Substitutions in a minibinder against a 4Fe-4S ferredoxin-type protein

The target is a 4Fe-4S ferredoxin-type domain-containing protein from Gammaproteobacteria.

Target sequence: MYFEKLNSLYSEKCVYCGMCLEHCPTYAVTKNESESPRGRISLISALNNGDLEVNIRSLTHINNCVLCLSCQKTCPANVNFQNIMETFRNKNFKNLSHKTKISLFINKVHMILKITFHKIKLL

Starting binder sequence: SEQEMLDYQYENYMKPVGFSRKEFEEIADSLKKEGFSLKQRDVIFKNLAIIMKEFYKFIKQFN

Structure prediction before any mutation:
């Protein structure tokens, strides 16, 4: 691979250990790997290096993260999750169609409501 | 105390996203009447604040 590894440096430190999973609210409510910190790192890596074309489902998963950074605090490899997410979002979310922006917003509000309901049930 | 919790929630969650003290207290009272515990109400207000921040980011994209 000769693209400077296509900013795989964002995800280069991630060893896919799973320590982040238990701290992620979107993973807790969905049990969907793509709604987990390491899953989002993998999606971003695939999108950045061209293995996956930009698509609404991947953007939805990446946008659903609320950037609480609980995963970053527990990461044994010191992956800078905040930087990975903010860099990708700044590059890829600005020029989306109105339809896509509305869809992403609606999905994120729905996810935040799921997180709220899930946490209330546990209390 | 419950009043200390209400003050904290207003100042740290709700005021920054544009709720007046009166609006916040009306919601807090309604949630208490519906039977939500102090901890449950804290979760609700934290996530309501997150939704409001997302709403402001959303509308900003169109200006």

All structures and binding effects here are model predictions, so experiments might show something different.

The first candidate is I51N+F55V, both in the binder's third helix. I51 rests against the target's V109, I112 and L113, and F55 against its F105. With this pair, the predicted affinity for the target falls sharply. No reliable bound structure emerges. A polar amide and a smaller side chain probably cover this hydrophobic surface poorly, and the starting design remains the parent sequence.

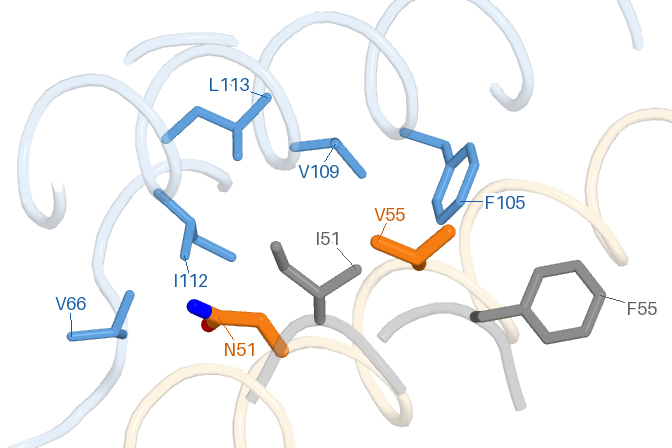
I51N+F55V laid onto the parent's pose near target F105, V109, I112 and L113, with old side chains gray, new ones orange and target residues blue. Here and below, any dashes link polar atoms that lie close in one sampled model; the text goes by what most predictions agree on, which may be fewer bonds.

Q3D+I51A changes a first-helix residue with no lasting target contact, along with the isoleucine facing target V109, I112 and L113. Introducing them greatly lowers the computed affinity, and the binder's placement becomes uncertain. Alanine is nonpolar but short, which suggests that position 51 needs bulk as well as hydrophobicity, though Q3D may contribute.

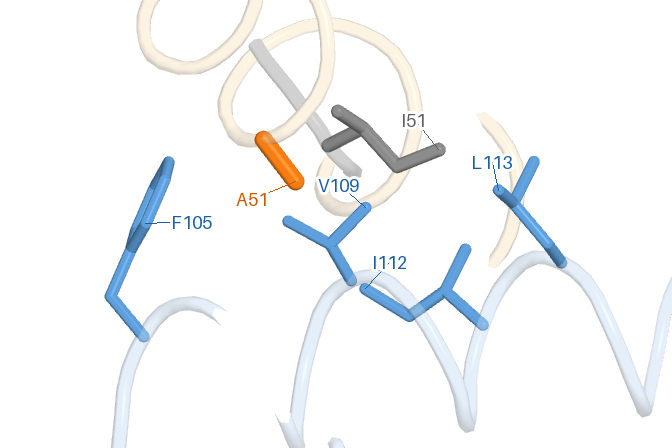
I51A beside target F105, V109, I112 and L113.

V43I+E54G+F58R spans the third helix. V43 touches target T116 and K119, E54 forms a salt bridge with target K108, and F58 lies against target I102 and F105. This form is predicted to grip the target far less tightly. It has no well-defined binding mode. Glycine cannot form the salt bridge and tends to destabilize helices, while arginine brings charge to a nonpolar patch, so either could be costly.

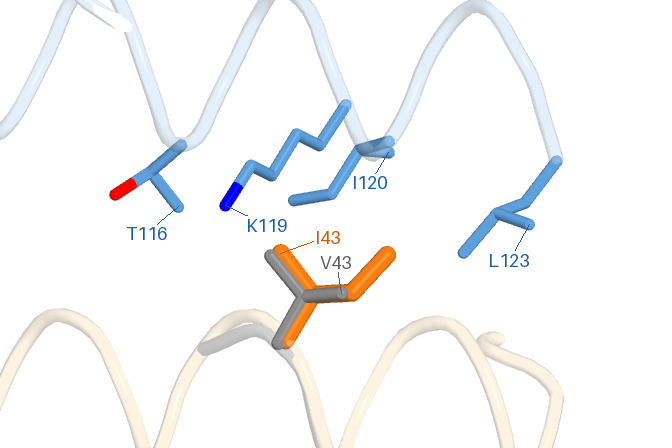
V43I overlaid on the parent's pose, with target T116, K119, I120 and L123.

In Q40E+I50T, the original glutamine hydrogen-bonds to the backbone of target I120 and touches I120 and L123, while the isoleucine meets target I112. With these substitutions, modelled binding weakens greatly, leaving no dependable complex. Charged glutamate cannot donate a hydrogen bond as glutamine can, and threonine offers less nonpolar surface. Both may matter.

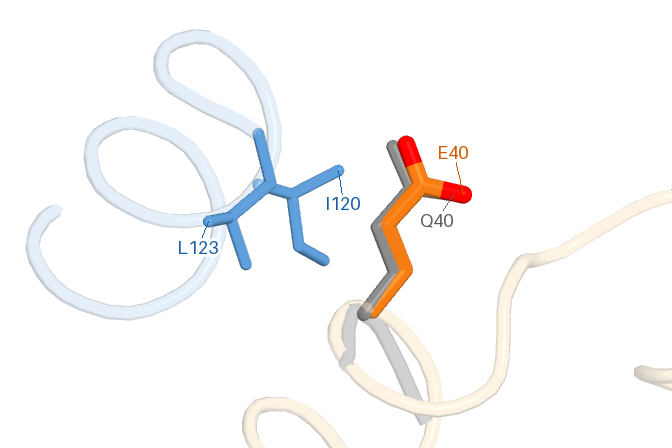
Q40E superimposed on the parent's pose beside target I120 and L123.

Next comes I44V+M52R, also in the third helix. I44 sits against target I120, whereas M52 has no consistent partner on the target. The result is a tighter predicted binder than the parent sequence. V44 only grazes target T116 and I120, and R52 makes no steady contact, so the contacts do not explain the gain. This candidate becomes the parent sequence.

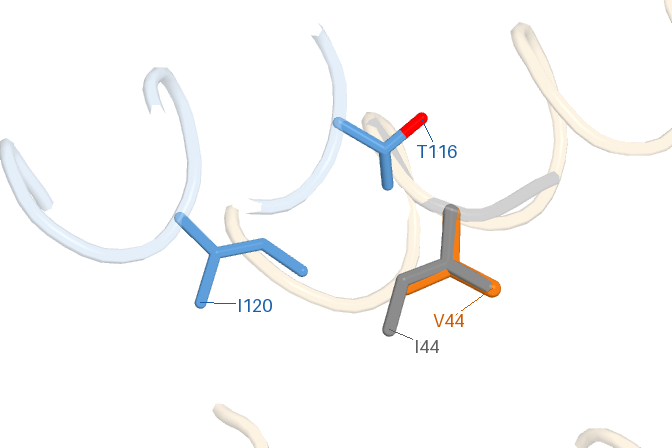
I44V with target T116 and I120.

I50F+F62K replaces the isoleucine on target I112 and, near the binder's C terminus, the phenylalanine on target H98 and K101. With the pair, expected affinity drops steeply. The binder cannot be placed with confidence. A ring may be too bulky at position 50, and lysine at 62 may be repelled by target K101.

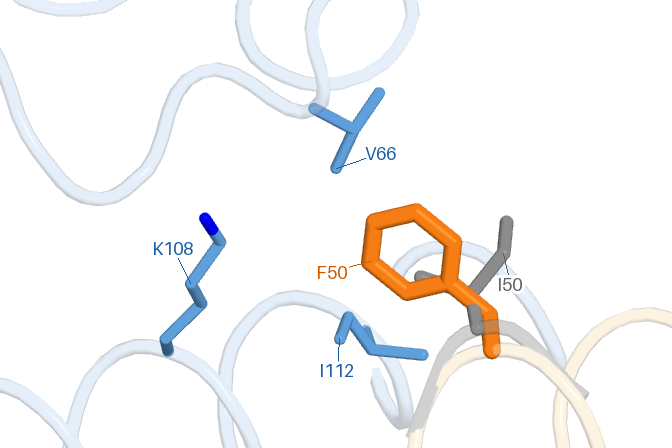
I50F near target V66, K108 and I112.

V43T+E54R alters the valine that now touches target T116, K119 and I120, and the glutamate paired with target K108. Introducing both lowers predicted affinity by a wide margin, and no bound arrangement is trustworthy. Charge reversal is a likely cause, since arginine would face a lysine, although threonine also makes position 43 more polar.

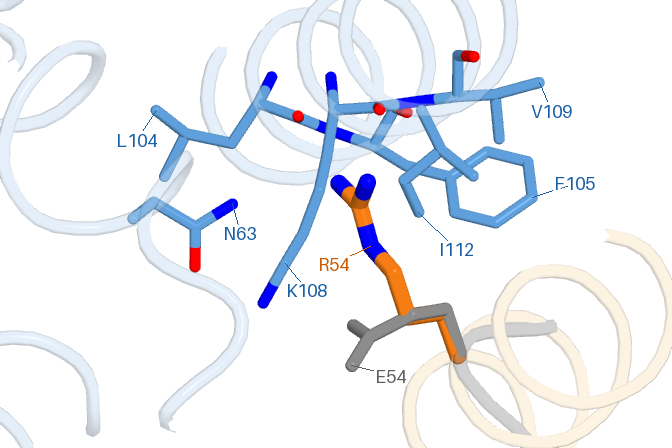
E54R laid onto the parent's pose, with target residues including F105, K108 and I112.

F36Y+F58P changes a binder loop residue lying on target I120 and the helical phenylalanine that covers target K101, I102 and F105. This form is computed to hold the target much less tightly. Its contacts are unresolved. Proline removes the aromatic ring and a backbone hydrogen-bond donor, so it plausibly harms both packing and the helix.

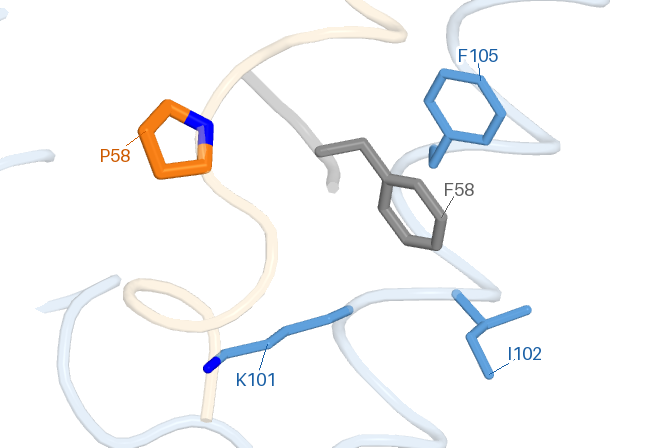
F58P overlaid on the parent's pose near target K101, I102 and F105.

Q40E+I51Q revisits the glutamine at target I120 and L123 and the isoleucine at target V109, I112 and L113. With these two, predicted binding weakens severely, without a convincing docked structure. Glutamine is longer than the asparagine tried at 51, but would still put a polar group against hydrocarbon. Its effect cannot be separated from that of Q40E.

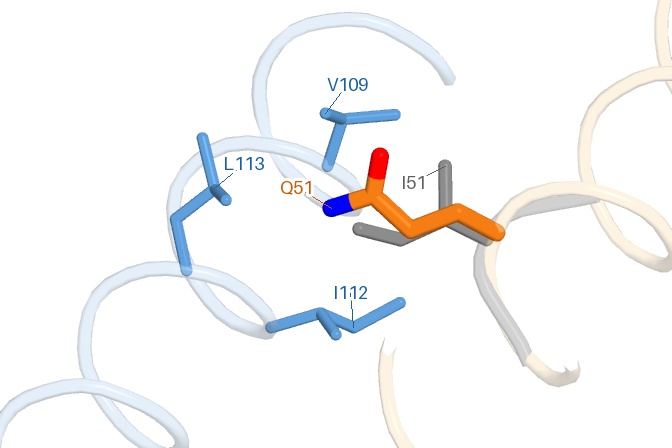
I51Q superimposed on the parent's pose, facing target V109, I112 and L113.

The next candidate is N47V+I51M. N47 contacts target I112 and T116, one helical turn from where I51 meets target V109, I112 and L113. The resulting binder is modelled as far looser than the parent sequence. V47 retains only target T116, and M51 misses target L113. Binder F36 also loses target I120 and binder V43 loses target T116, while binder Q61 gains a backbone hydrogen bond with target K101. Hydrophobicity alone seems insufficient, and side-chain shape probably matters too.

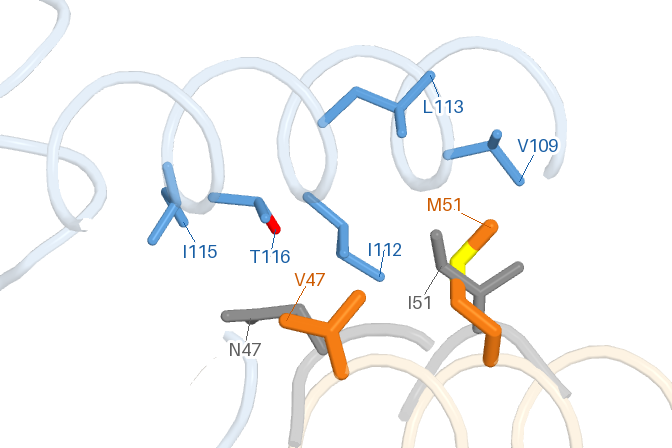
N47V+I51M with target V109, I112, L113 and T116.

N47Q+F62V lengthens the amide beside target I112 and T116 and shrinks the residue on target H98 and K101. With this combination, computed affinity falls a long way. Both new residues keep those neighbors, Q47 hydrogen-bonds to target T116, and binder V62 and Q61 form backbone hydrogen bonds with target H98 and K101, respectively. However, binder V43 loses target T116 and binder I51 loses target L113. The added hydrogen bonds apparently fail to repay the lost packing.

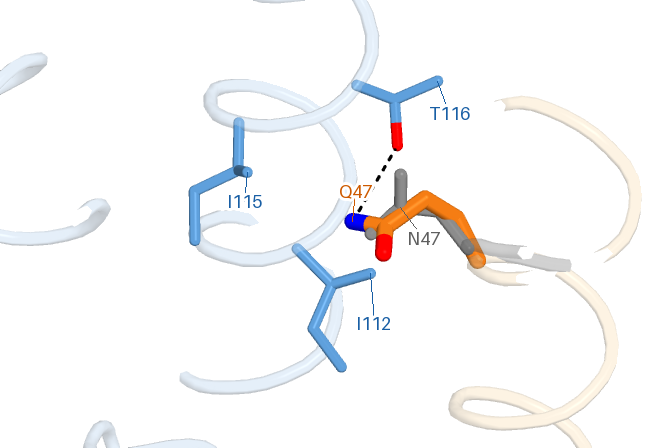
N47Q beside target I112, I115 and T116.

V43F+F58L enlarges the residue on target T116, K119 and I120 and removes the ring on target K101, I102 and F105. Introducing the pair cuts expected affinity heavily, and the bound geometry is uncertain. Phenylalanine may crowd the site at 43, while leucine may leave the site at 58 underfilled.

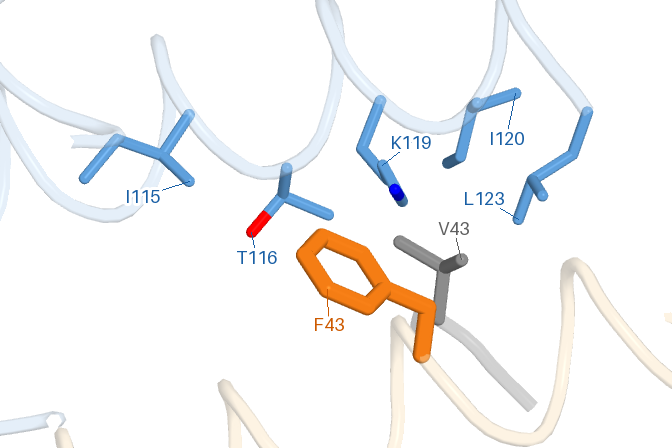
V43F among target T116, K119, I120 and L123.

V44I+N47Q+F58L restores isoleucine where valine skims target T116 and I120. It also changes the asparagine on target I112 and T116 and the phenylalanine on target K101, I102 and F105. This form has a much weaker predicted grip, with no clear position on the target. Each substitution is suspect, since one undoes part of a favorable pair and the others recur from unfavorable candidates.

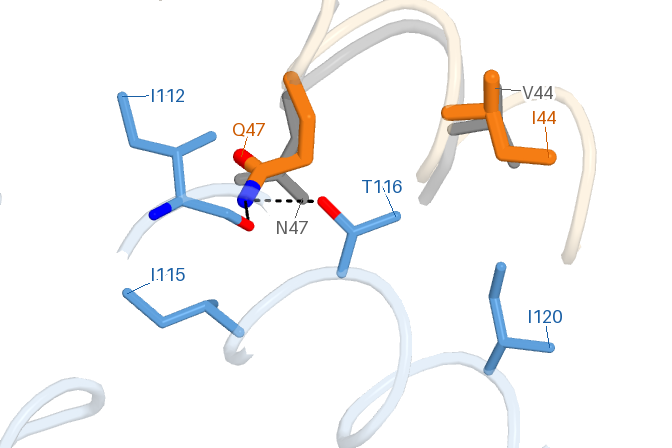
V44I+N47Q with target I112, I115, T116 and I120.

F36Y+F58L+Q61R involves the loop contact with target I120, the ring against target K101, I102 and F105, and a glutamine that also touches K101. With all three, modelled binding weakens drastically. No reliable interface is available to inspect. Loss of the ring at 58 is again a plausible cause, and R61 would add positive charge near target K101.

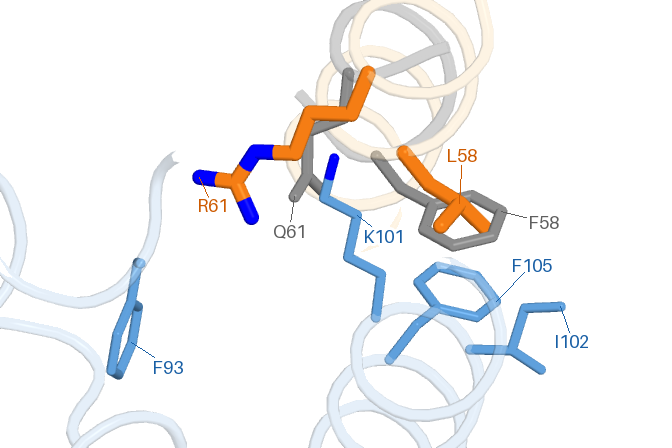
F58L+Q61R near target F93, K101, I102 and F105.

Now consider F36L+F55Y, which replaces the phenylalanines on target I120 and F105, respectively. The result is predicted to bind more tightly than the parent sequence. L36 only brushes target I120, while Y55 keeps an aromatic ring against target F105. Tyrosine may suit a partly exposed site, but the contacts reveal no clear source of the gain. Both substitutions join the parent sequence.

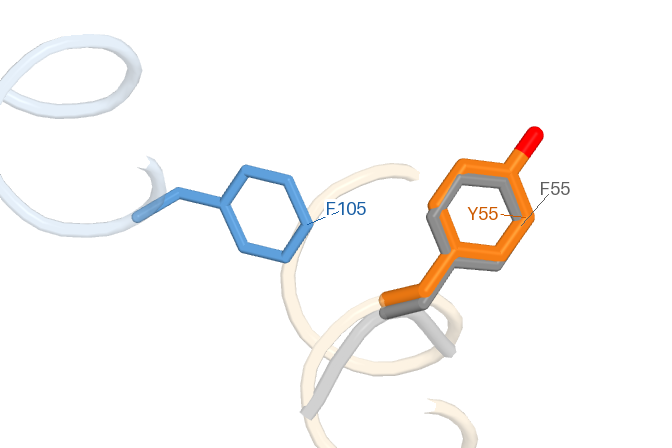
F55Y beside target F105.

K39E+I50L+Q61D changes three third-helix residues that touch target L123, I112 and K101, respectively. With these, computed affinity falls. E39 scarcely reaches target L123, L50 lightly touches target V66 and I112, and D61 stays against target K101 without forming a salt bridge. Binder E54 gains target F105, and binder F62 trades target K101 for I102. Thinner packing at 39 and 50 may explain the loss, and the parent sequence is kept.

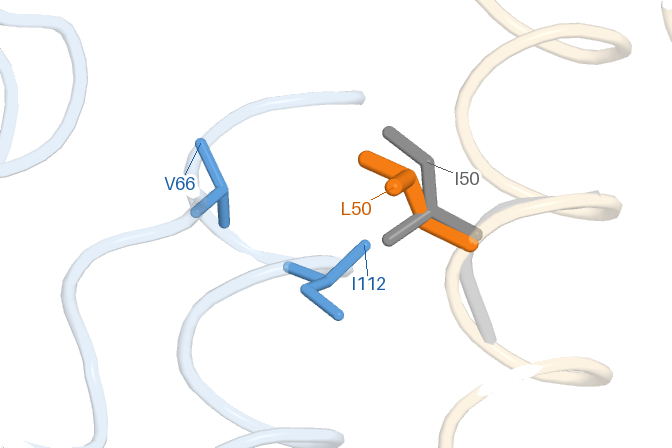
I50L with target V66 and I112.

Y8W+I50L+Y56N again replaces the isoleucine on target I112, now alongside two tyrosines, in the binder's first and third helices, that lack steady target contacts. Introducing the three raises predicted affinity. L50 settles against both target V66 and I112, and binder E54 gains target F105. W8 and N56 make no steady contact, though they might influence how the binder's helices sit. Since I50L appears in both a loss and a gain, its companions evidently matter. All three enter the parent sequence.

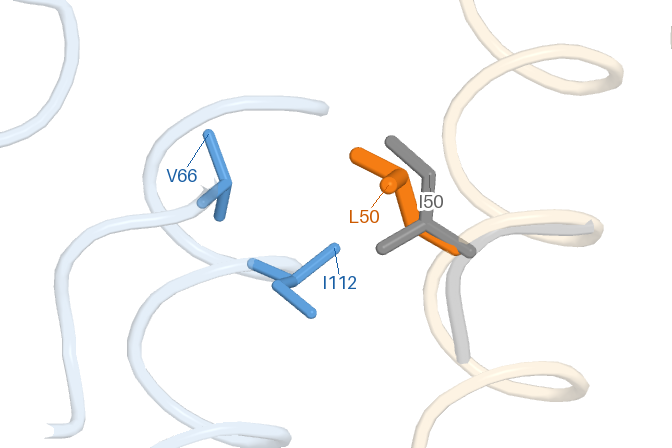
I50L next to target V66 and I112.

E54V+F58L alters the glutamate that touches target F105 and pairs with K108, and the ring on target K101, I102 and F105. This form is expected to grip the target far less tightly. Its docking is unresolved. Valine cannot make the salt bridge, and both substitutions probably reduce coverage of target F105.

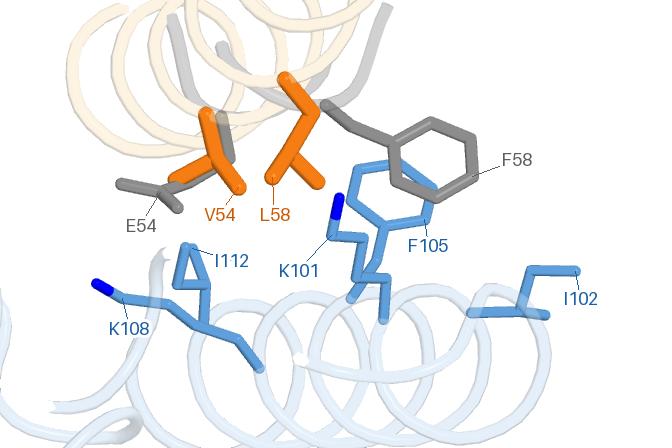
E54V+F58L laid onto the parent's pose, with target K101, I102, F105 and K108.

R41L+I51L+Y55F changes a third-helix arginine with no regular target contact, the isoleucine on target V109, I112 and L113, and the tyrosine on target F105. With this set, predicted binding weakens greatly. L41 makes no steady contact and F55 still meets target F105, but L51 misses target L113. The hydrogen bond from binder N47 to target T116 disappears, as do the contacts of binder E54 with target F105 and binder F58 with target K101. Leucine's different branching may shift the helix, though the other substitutions could share the blame.

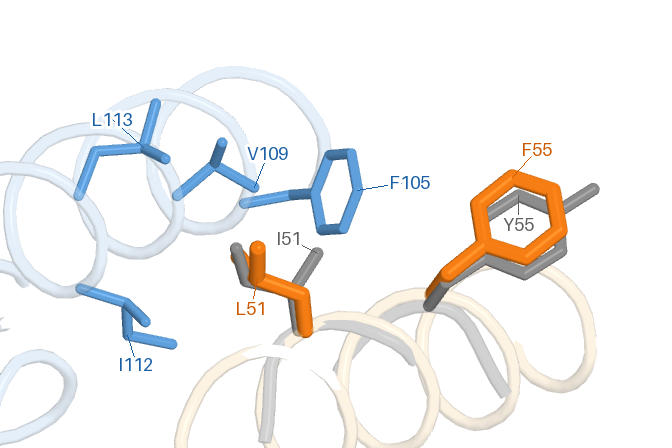
I51L+Y55F facing target F105, V109, I112 and L113.

The best design overall carries Y8W+F36L+I44V+I50L+M52R+F55Y+Y56N. It is predicted to bind far better than the starting design, with a confidently modelled interface.

Final binder sequence: SEQEMLDWQYENYMKPVGFSRKEFEEIADSLKKEGLSLKQRDVVFKNLALIRKEYNKFIKQFN

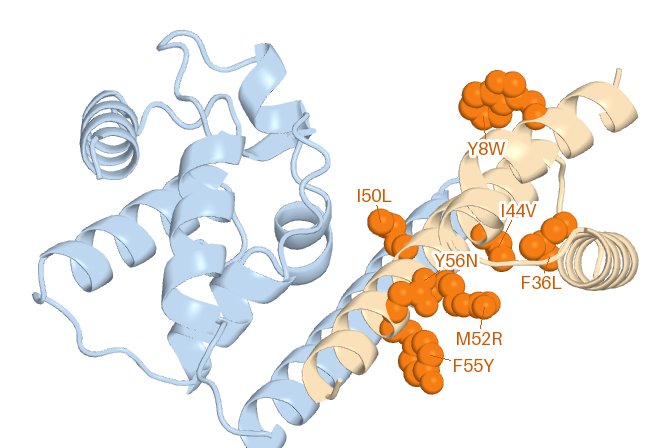
The whole final complex, with the target pale blue, the binder pale orange and side chains that differ from the start as orange spheres.

The predictions favor a binder whose third helix follows the largely hydrophobic target surface from H98 to L123. Because substitutions always come in groups here, preferences at single positions are inferences. The best supported are isoleucine at binder position 51, reaching target V109, I112 and L113; glutamate at 54, pairing with target K108; and phenylalanine at 58, covering target K101, I102 and F105. Every candidate that changes one of these has much weaker predicted binding, even with a replacement as mild as leucine for isoleucine.

Around that core, the predictions favor binder Q40 for its hydrogen bond to the backbone of target I120, a compact valine at 43 against target T116 and K119, and asparagine at 47 against target I112 and T116. They also favor leucine or isoleucine at 50 on target I112, and aromatic rings at 55 and 62 on target F105 and H98. Smaller aliphatic residues are accommodated at binder positions 36 and 44, and there is room for change at 8, 52 and 56, which lack steady target contacts. They argue against polar or reshaped side chains at 51, loss of the negative charge at 54 or the ring at 58, glycine or proline in the binding helix, and extra hydrogen bonds that come at the cost of hydrophobic packing.